# Binder design against a CMP/dCMP-type deaminase domain-containing protein

The target is a CMP/dCMP-type deaminase domain-containing protein from Mesangiospermae.

Target sequence: MEEVNVVQTKNGTVSVASAFAGHKEAIQQRDHKFLRIAVEEAYKGVDCEDGGPFGAIIVCNDEIVARCHNMVLRNTDPTAHAEVTVIRKACEKLNQIELSDCEIYASCEPCPMCFGAIHLSRVKVGNALLFLRFSIYLYLLLMLKEFH

Starting binder: GLKMTEDEVIERARELIREELEENGVDAIVPSPSFLRASINFGAAYMADPLKALEQESAIYAGVPDAPEVYDQMRTNPRVVEAYDRAKDRLAAE

In silico complex, binder last:
């Protein structure tokens, strides 16, 4: 059963696999949308030579309040990671130092500095980002333990 | 001394997830071995091509019997995903 059951039909026709995953698809569609936008920001940053391939967004009440990519090269600032930059932008836009009602989505695992900024601002890590982190780490751990 | 097979990594991850769920009073199922194998495949796909992996996520988990329940518990209870994250950190420390 390859991708034939997930051909992107616009008419809403439901296959057996789609019926089974219908509930899951609705959940993933929201988080999938936000993660996709974060990845697109990463590509944009590389394309315009602002920094490495890292993007992030902050979402409050299902609305994106800030989006950015790595600005290390453009700003000549080694701390201008996507996550730090987007937290600063969100705080400025909302005129708040606390983002406890917001979620952050990033294209890659935040480094320790960025996790510190996430902690201080109280922004929540989106569930999809946490699960992505878990999935990537399982893969990397398997590569390290099984093959070496 | 740190060599482990795929099955051993998966079973150790499941043990750590169970412990984190129980220790924190989270009423949720422990993901099946087939779910975690799909998760490894998703992680590999994302490392190779993030946008394509996100498009293919539903297909990667298609045919995994407990996937609907595991995704539902992650959606409805953020403590579930937090338990996975703590289990991941513990597994990495080994």
């Amino acid at each position: 059963m390859e991708e034939v059951n997930v051909v992107q039909t616009k008419n809403g026709t439901v296959s057996v696999a789609s019926a089974f995953a219908g509930h899951k698809e609705a959940i993933q569609q929201r988080d999938h949308k936000f993660l996709r936008i974060a990845v697109e920001e990463a590509y944009k940053g590389v394309d315009c030579e602002d920094g490495g391939p890292f993007g992030a967004i902050i979402v409050c009440n299902d609305e994106i309040v800030a989006r950015c990519h790595n600005m290390v090269l453009r700003n000549t600032d080694p701390t201008a990671h996507a996550e730090v930059t987007v937290i600063r932008k969100a705080c400025e836009k909302l005129n708040q130092i606390e983002l406890s009602d917001c979620e952050i989505y990033a294209s890659c695992e935040p480094c320790p500095m960025c996790f510190g900024a996430i902690h201080l601002s109280r922004v929540k890590v989106g569930n999809a980002l946490l699960f992505l982190r878990f999935s990537i780490y399982l893969y990397l751990l398997l590569m390290l333990k099984e093959f070496h | 001394g740190l060599k482990m097979t795929e099955d051993e990594v998966i079973e150790r991850a499941r043990e750590l997830i169970r412990e984190e769920l129980e220790e924190n009073g989270v009423d949720a199922i422990v993901p099946s071995p087939s779910f975690l194998r799909a998760s490894i495949n998703f992680g590999a796909a994302y490392m190779a091509d993030p946008l394509k992996a996100l498009e293919q996520e539903s297909a990667i988990y298609a045919g995994v019997p407990d996937a609907p329940e595991v995704y539902d518990q992650m959606r409805t209870n953020p403590r579930v995903v937090e338990a996975y994250d703590r289990a991941k950190d513990r597994l990495a420390a080994e």

All structures and binding outcomes here are computed predictions, not measurements.

1. The first variant is Y71N/K88R. Binder Y71 rests against target K24 and Q28, while binder K88 touches target F134 and Y137 near the like-charged R133. The variant underperforms the starting design in silico and is dropped. N71 only grazes the target, and R88 keeps the charge conflict while losing target F134. Either swap could be responsible.

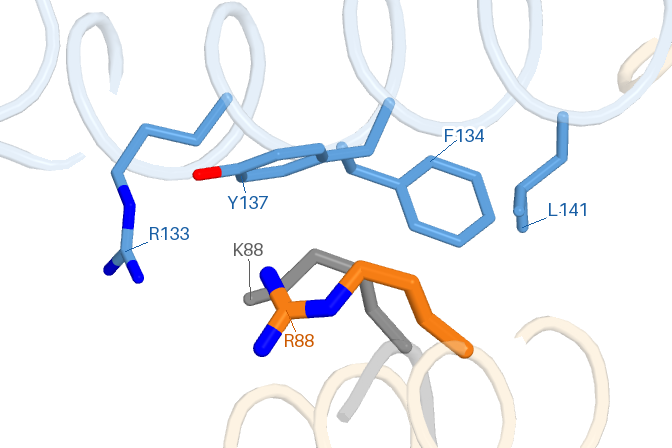
K88R, with the old side chain in gray, the new one in orange and target R133, F134, Y137 and L141 in blue. Throughout, dashed lines are the polar contacts of just the one model drawn; the text follows the consensus of the predictions, so the two can differ.

2. V9L/S58P changes a helix 1 valine that just reaches target L142 and a helix 3 serine that hydrogen-bonds to target Q28. The predicted effect is positive, making this the best design so far. L9 sits against target L142, P58 has no lasting contact, and binder S39 and Y71 gain target S135 and N127, respectively. Fuller hydrophobic packing or a proline-induced backbone adjustment may help.

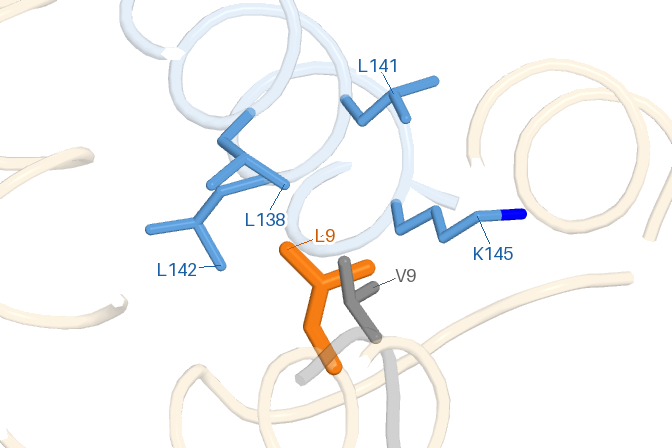
V9L beside target L138, L141, L142 and K145.

3. In E6M/A44L, the outgoing residues touch target L142 and Y139, respectively. The variant underperforms the best design so far in silico and is set aside. Both new side chains keep those partners, but binder E55 loses its salt bridge to target R36, and binder E57 its hydrogen bond to target Q28. Extra bulk at position 44 might shift the binder, though the local contacts offer no clear explanation.

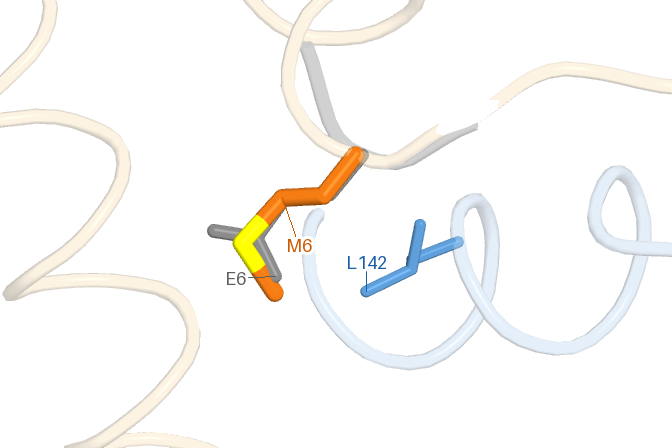
E6M next to target L142.

4. L54F/R75I replaces a helix 3 leucine lying against target L35 and R36 and a helix 4 arginine touching target I27 and N127. The predicted effect is strongly negative, and neither swap is kept. The binder can no longer be placed reliably, so its new contacts are unknown. The phenylalanine ring may be too bulky, but the loss of R75 could also matter.

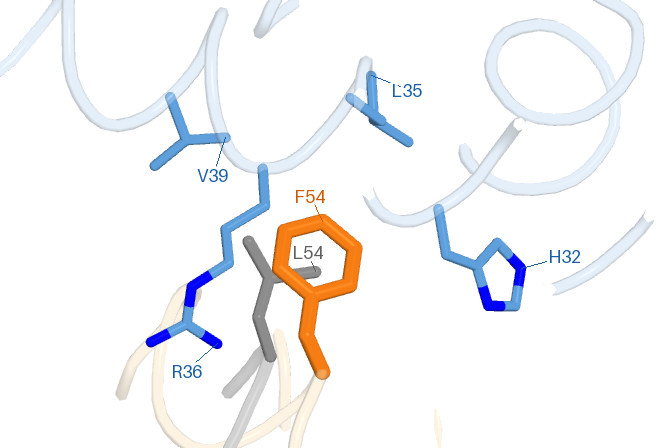
L54F among target H32, L35, R36 and V39.

5. Next comes G43L/P68D. Binder G43, in helix 2, lightly brushes target S135, I136 and Y139, and binder P68 touches target E25. This pair underperforms by a wide margin in silico and is discarded. L43 meets target L132, S135 and I136, and D68 hydrogen-bonds to target Q28. However, binder Y46 loses target V39 and I136, and binder M4 loses its backbone hydrogen bond to target K145. A leucine in glycine's place may wedge the helices apart.

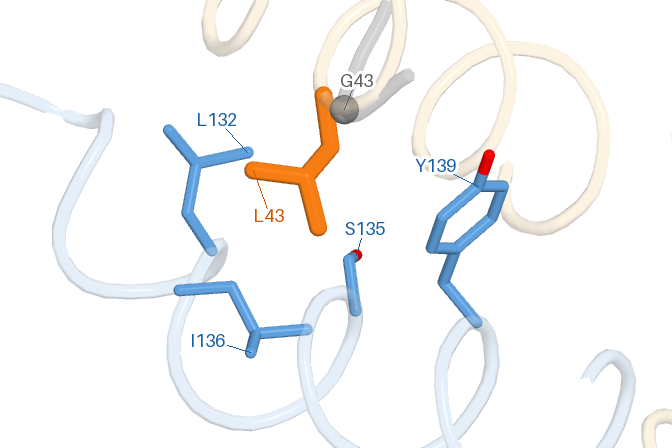
G43L facing target L132, S135, I136 and Y139.

6. L2K/E6A/D72E alters residues that, in order, graze target K145, touch target L142 and touch target K24. It outperforms in silico and becomes the best design so far. K2 skims target K145 and H148, A6 and E72 keep the same partners, and the salt bridge from binder E55 to target R36 disappears. These contacts do not explain the gain.

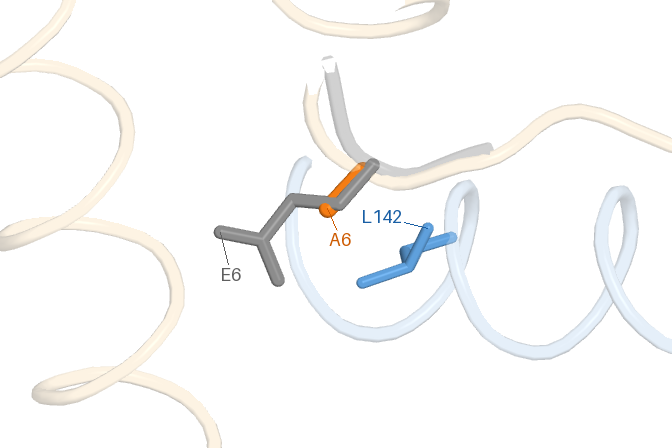
E6A next to target L142.

7. I40E/E72H/K88R follows. Binder I40, in helix 2, nestles against target L138, Y139 and L142; binder E72 touches target K24; and binder K88 lies on target Y137 near R133. The predicted effect is large and negative, so none is retained. All three keep their neighbors, while binder M4 and A6 lose packing against target K145 and L142. A carboxylate in a hydrophobic patch is the likeliest cost, although I40E is not tested alone.

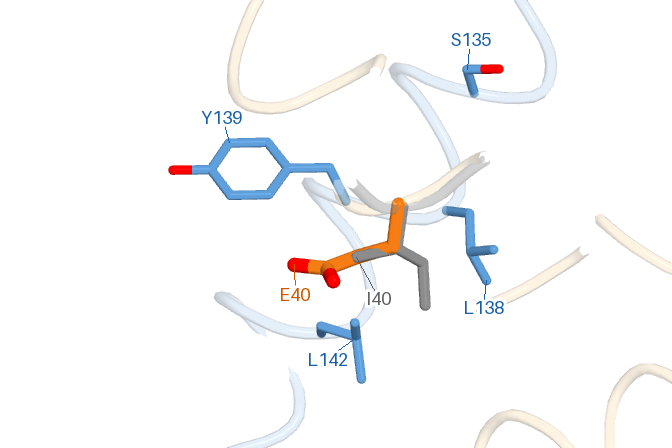
I40E with target S135, L138, Y139 and L142.

8. F42L/E72D changes a helix 2 ring that contacts target F131 and L132, along with the glutamate beside target K24. In silico the variant underperforms badly and is dropped. L42 holds target L132 but loses F131, D72 hydrogen-bonds to target H23, and binder Y71 loses its hydrogen bond to target D31. Lost aromatic packing is a plausible cause, though shortening residue 72 may contribute.

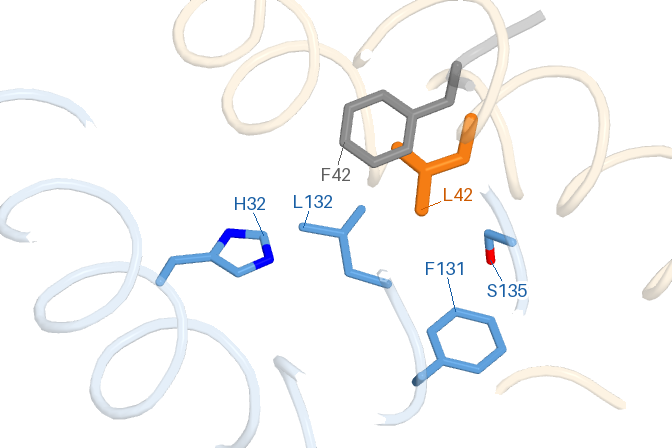
F42L amid target H32, F131, L132 and S135.

9. E55D/K88L replaces a helix 3 glutamate that now has no stable partner and the helix 5 lysine on target Y137, close to R133. The predicted effect is positive, and both swaps join the best design so far. D55 forms a salt bridge with target R36, L88 lies across target F134, Y137 and L141, and binder D89 gains a hydrogen bond to target Y137. Leucine probably suits this hydrophobic surface and removes a repulsion that both lysine and arginine carry.

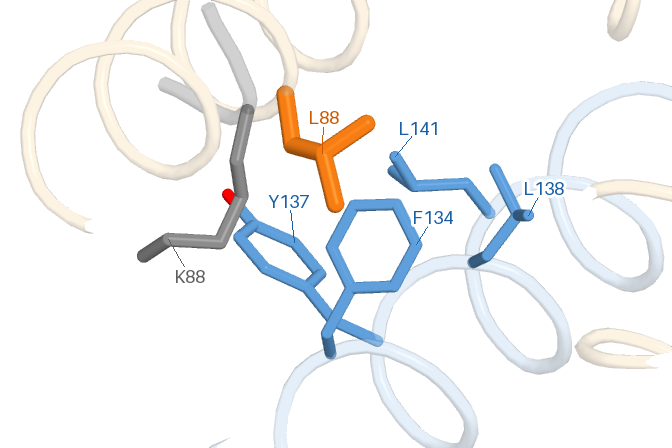
K88L against target F134, Y137, L138 and L141.

10. The next variant is Y46V/A92W. Binder Y46 touches target V39, L132 and I136 and hydrogen-bonds to the backbone of target S107; binder A92 only brushes target Y137, L141 and K145. With a strongly negative predicted effect, the pair is rejected. V46 loses target V39 and the hydrogen bond, while W92 settles on target Y137, L141 and L144. Binder Y71 also loses hydrogen bonds. The tyrosine's reach may be needed, or the tryptophan may displace the binder.

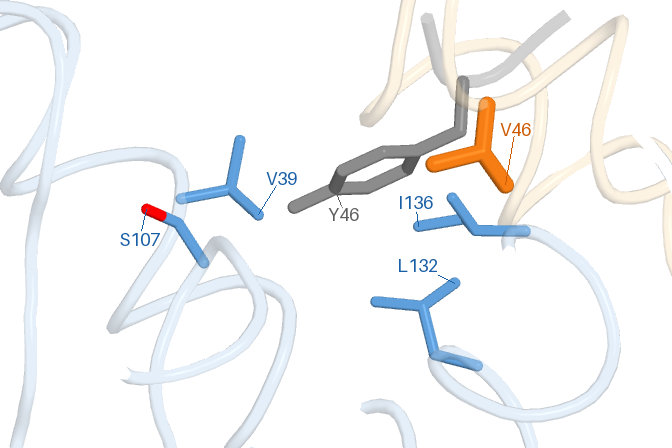
Y46V with target V39, S107, L132 and I136.

11. In L51I/Y71F, the old leucine contacts target R36, V39 and Y43, and the old tyrosine hydrogen-bonds to target D31, N127 and A128 while touching Q28 and F131. The variant underperforms in silico and is not kept. I51 preserves the packing but loses a backbone hydrogen bond to target R36, and F71 retains only target Q28 and F131. The tyrosine hydroxyl appears useful, consistent with Y71N, though neither variant isolates it.

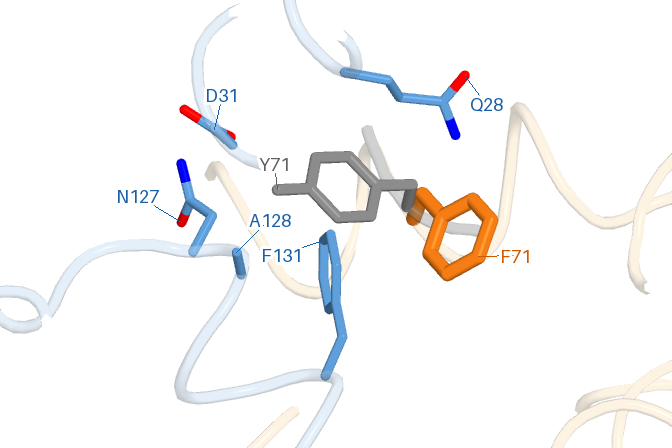
Y71F surrounded by target Q28, D31, N127, A128 and F131.

12. L9V/D55E restores two starting residues. Binder L9 contacts target L138, L141 and L142, and binder D55 pairs with target R36. The predicted effect is about neutral, and the best design so far stands. V9 touches target L142 and K145, and E55 keeps the salt bridge. This suggests that S58P and K88L matter more than the swaps they arrived with.

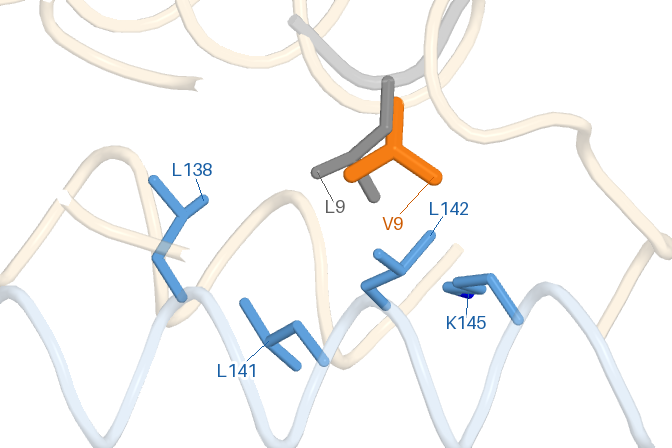
L9V beside target L138, L141, L142 and K145.

13. L9V/E57V/M74R changes the same leucine, plus a glutamate touching target H32 and a helix 4 methionine lying on target L130 and F131. It underperforms heavily in silico and is discarded. V9 again meets target L142 and K145, and V57 has no stable partner. R74 trades hydrophobic packing for a salt bridge to target E109 and a hydrogen bond to the backbone of target L130, while binder Y71 loses its bonds to target N127 and A128. Since L9V is tolerated in variant 12, the other two swaps are the likelier causes.

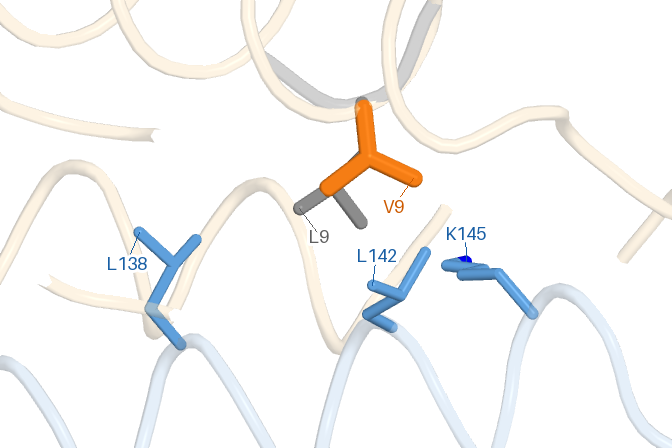
L9V near target L138, L142 and K145, with the old binder superimposed on the new pose.

14. A6E/D55E replaces the alanine against target L142 and the aspartate paired with target R36. Performance in silico is essentially unchanged, so A6 and D55 stay. E6 still touches target L142, whereas E55 loses the salt bridge and merely grazes target H32. Neither that bridge nor alanine at position 6 seems essential.

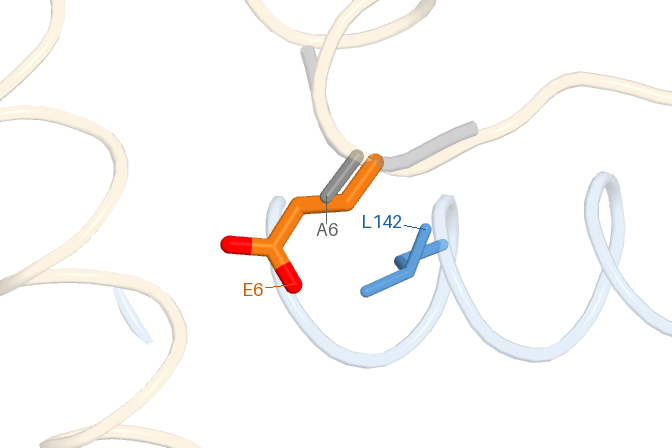
A6E next to target L142.

15. In A44E/L54K/E72T, the old alanine touches target Y139, the leucine fits against target H32, L35, R36 and V39, and the glutamate meets target K24. The predicted effect is sharply negative, and the swaps are dropped. No dependable binding arrangement emerges. Lysine would bring positive charge into a largely hydrophobic site beside target R36, a plausible penalty, but the other swaps cannot be excluded.

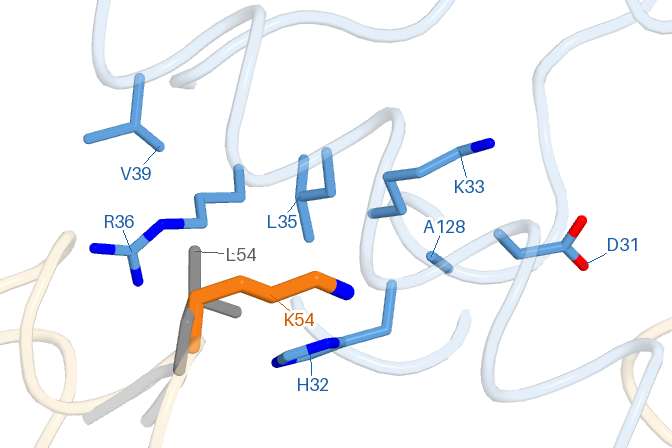
L54K near target H32, L35, R36 and V39, with the variant superimposed on the earlier design's pose.

The best design overall is variant 9, which carries L2K/E6A/V9L/E55D/S58P/D72E/K88L. It far outperforms the starting design in silico, and its interface is predicted with confidence.

Final binder: GKKMTADELIERARELIREELEENGVDAIVPSPSFLRASINFGAAYMADPLKALDQEPAIYAGVPDAPEVYEQMRTNPRVVEAYDRALDRLAAE

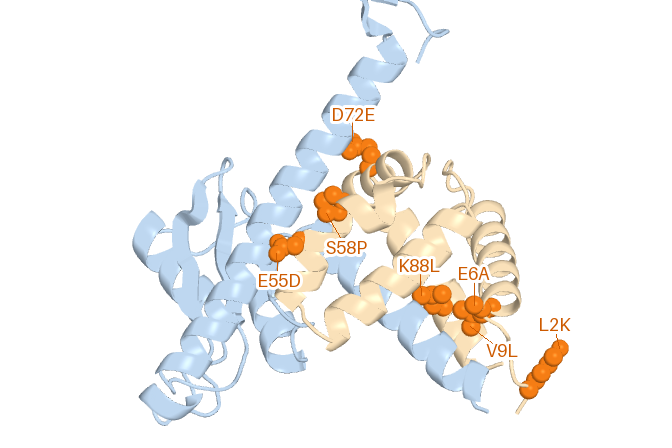
The whole final complex, with the target in pale blue, the binder in pale orange and side chains that differ from the start as orange spheres.

The predictions favor broad hydrophobic coverage of the target helix running from N127 to E146. Binder I40 and L88 supply aliphatic side chains along target F134 to L142, while the aromatic F42 and flexible M74 of the binder meet target F131. On the target's H32 to Y43 face, leucines at binder positions 51 and 54 are preferred. Tyrosines at binder 46 and 71 combine packing with hydrogen bonds, notably to target S107 and D31. Binder P58 and E72 are worth keeping, though their roles are unclear, while positions 6, 9 and 55 allow some variation.

The predictions disfavor charge at binder positions 40, 54 and 74, positive charge at 88 near target R133, added bulk at 43, 44 and 54, and trimming the aromatics at 42, 46 and 71. Because every variant combines swaps, these preferences are inferences. A new local contact often comes with losses elsewhere, so each swap is best judged across the whole modelled interface.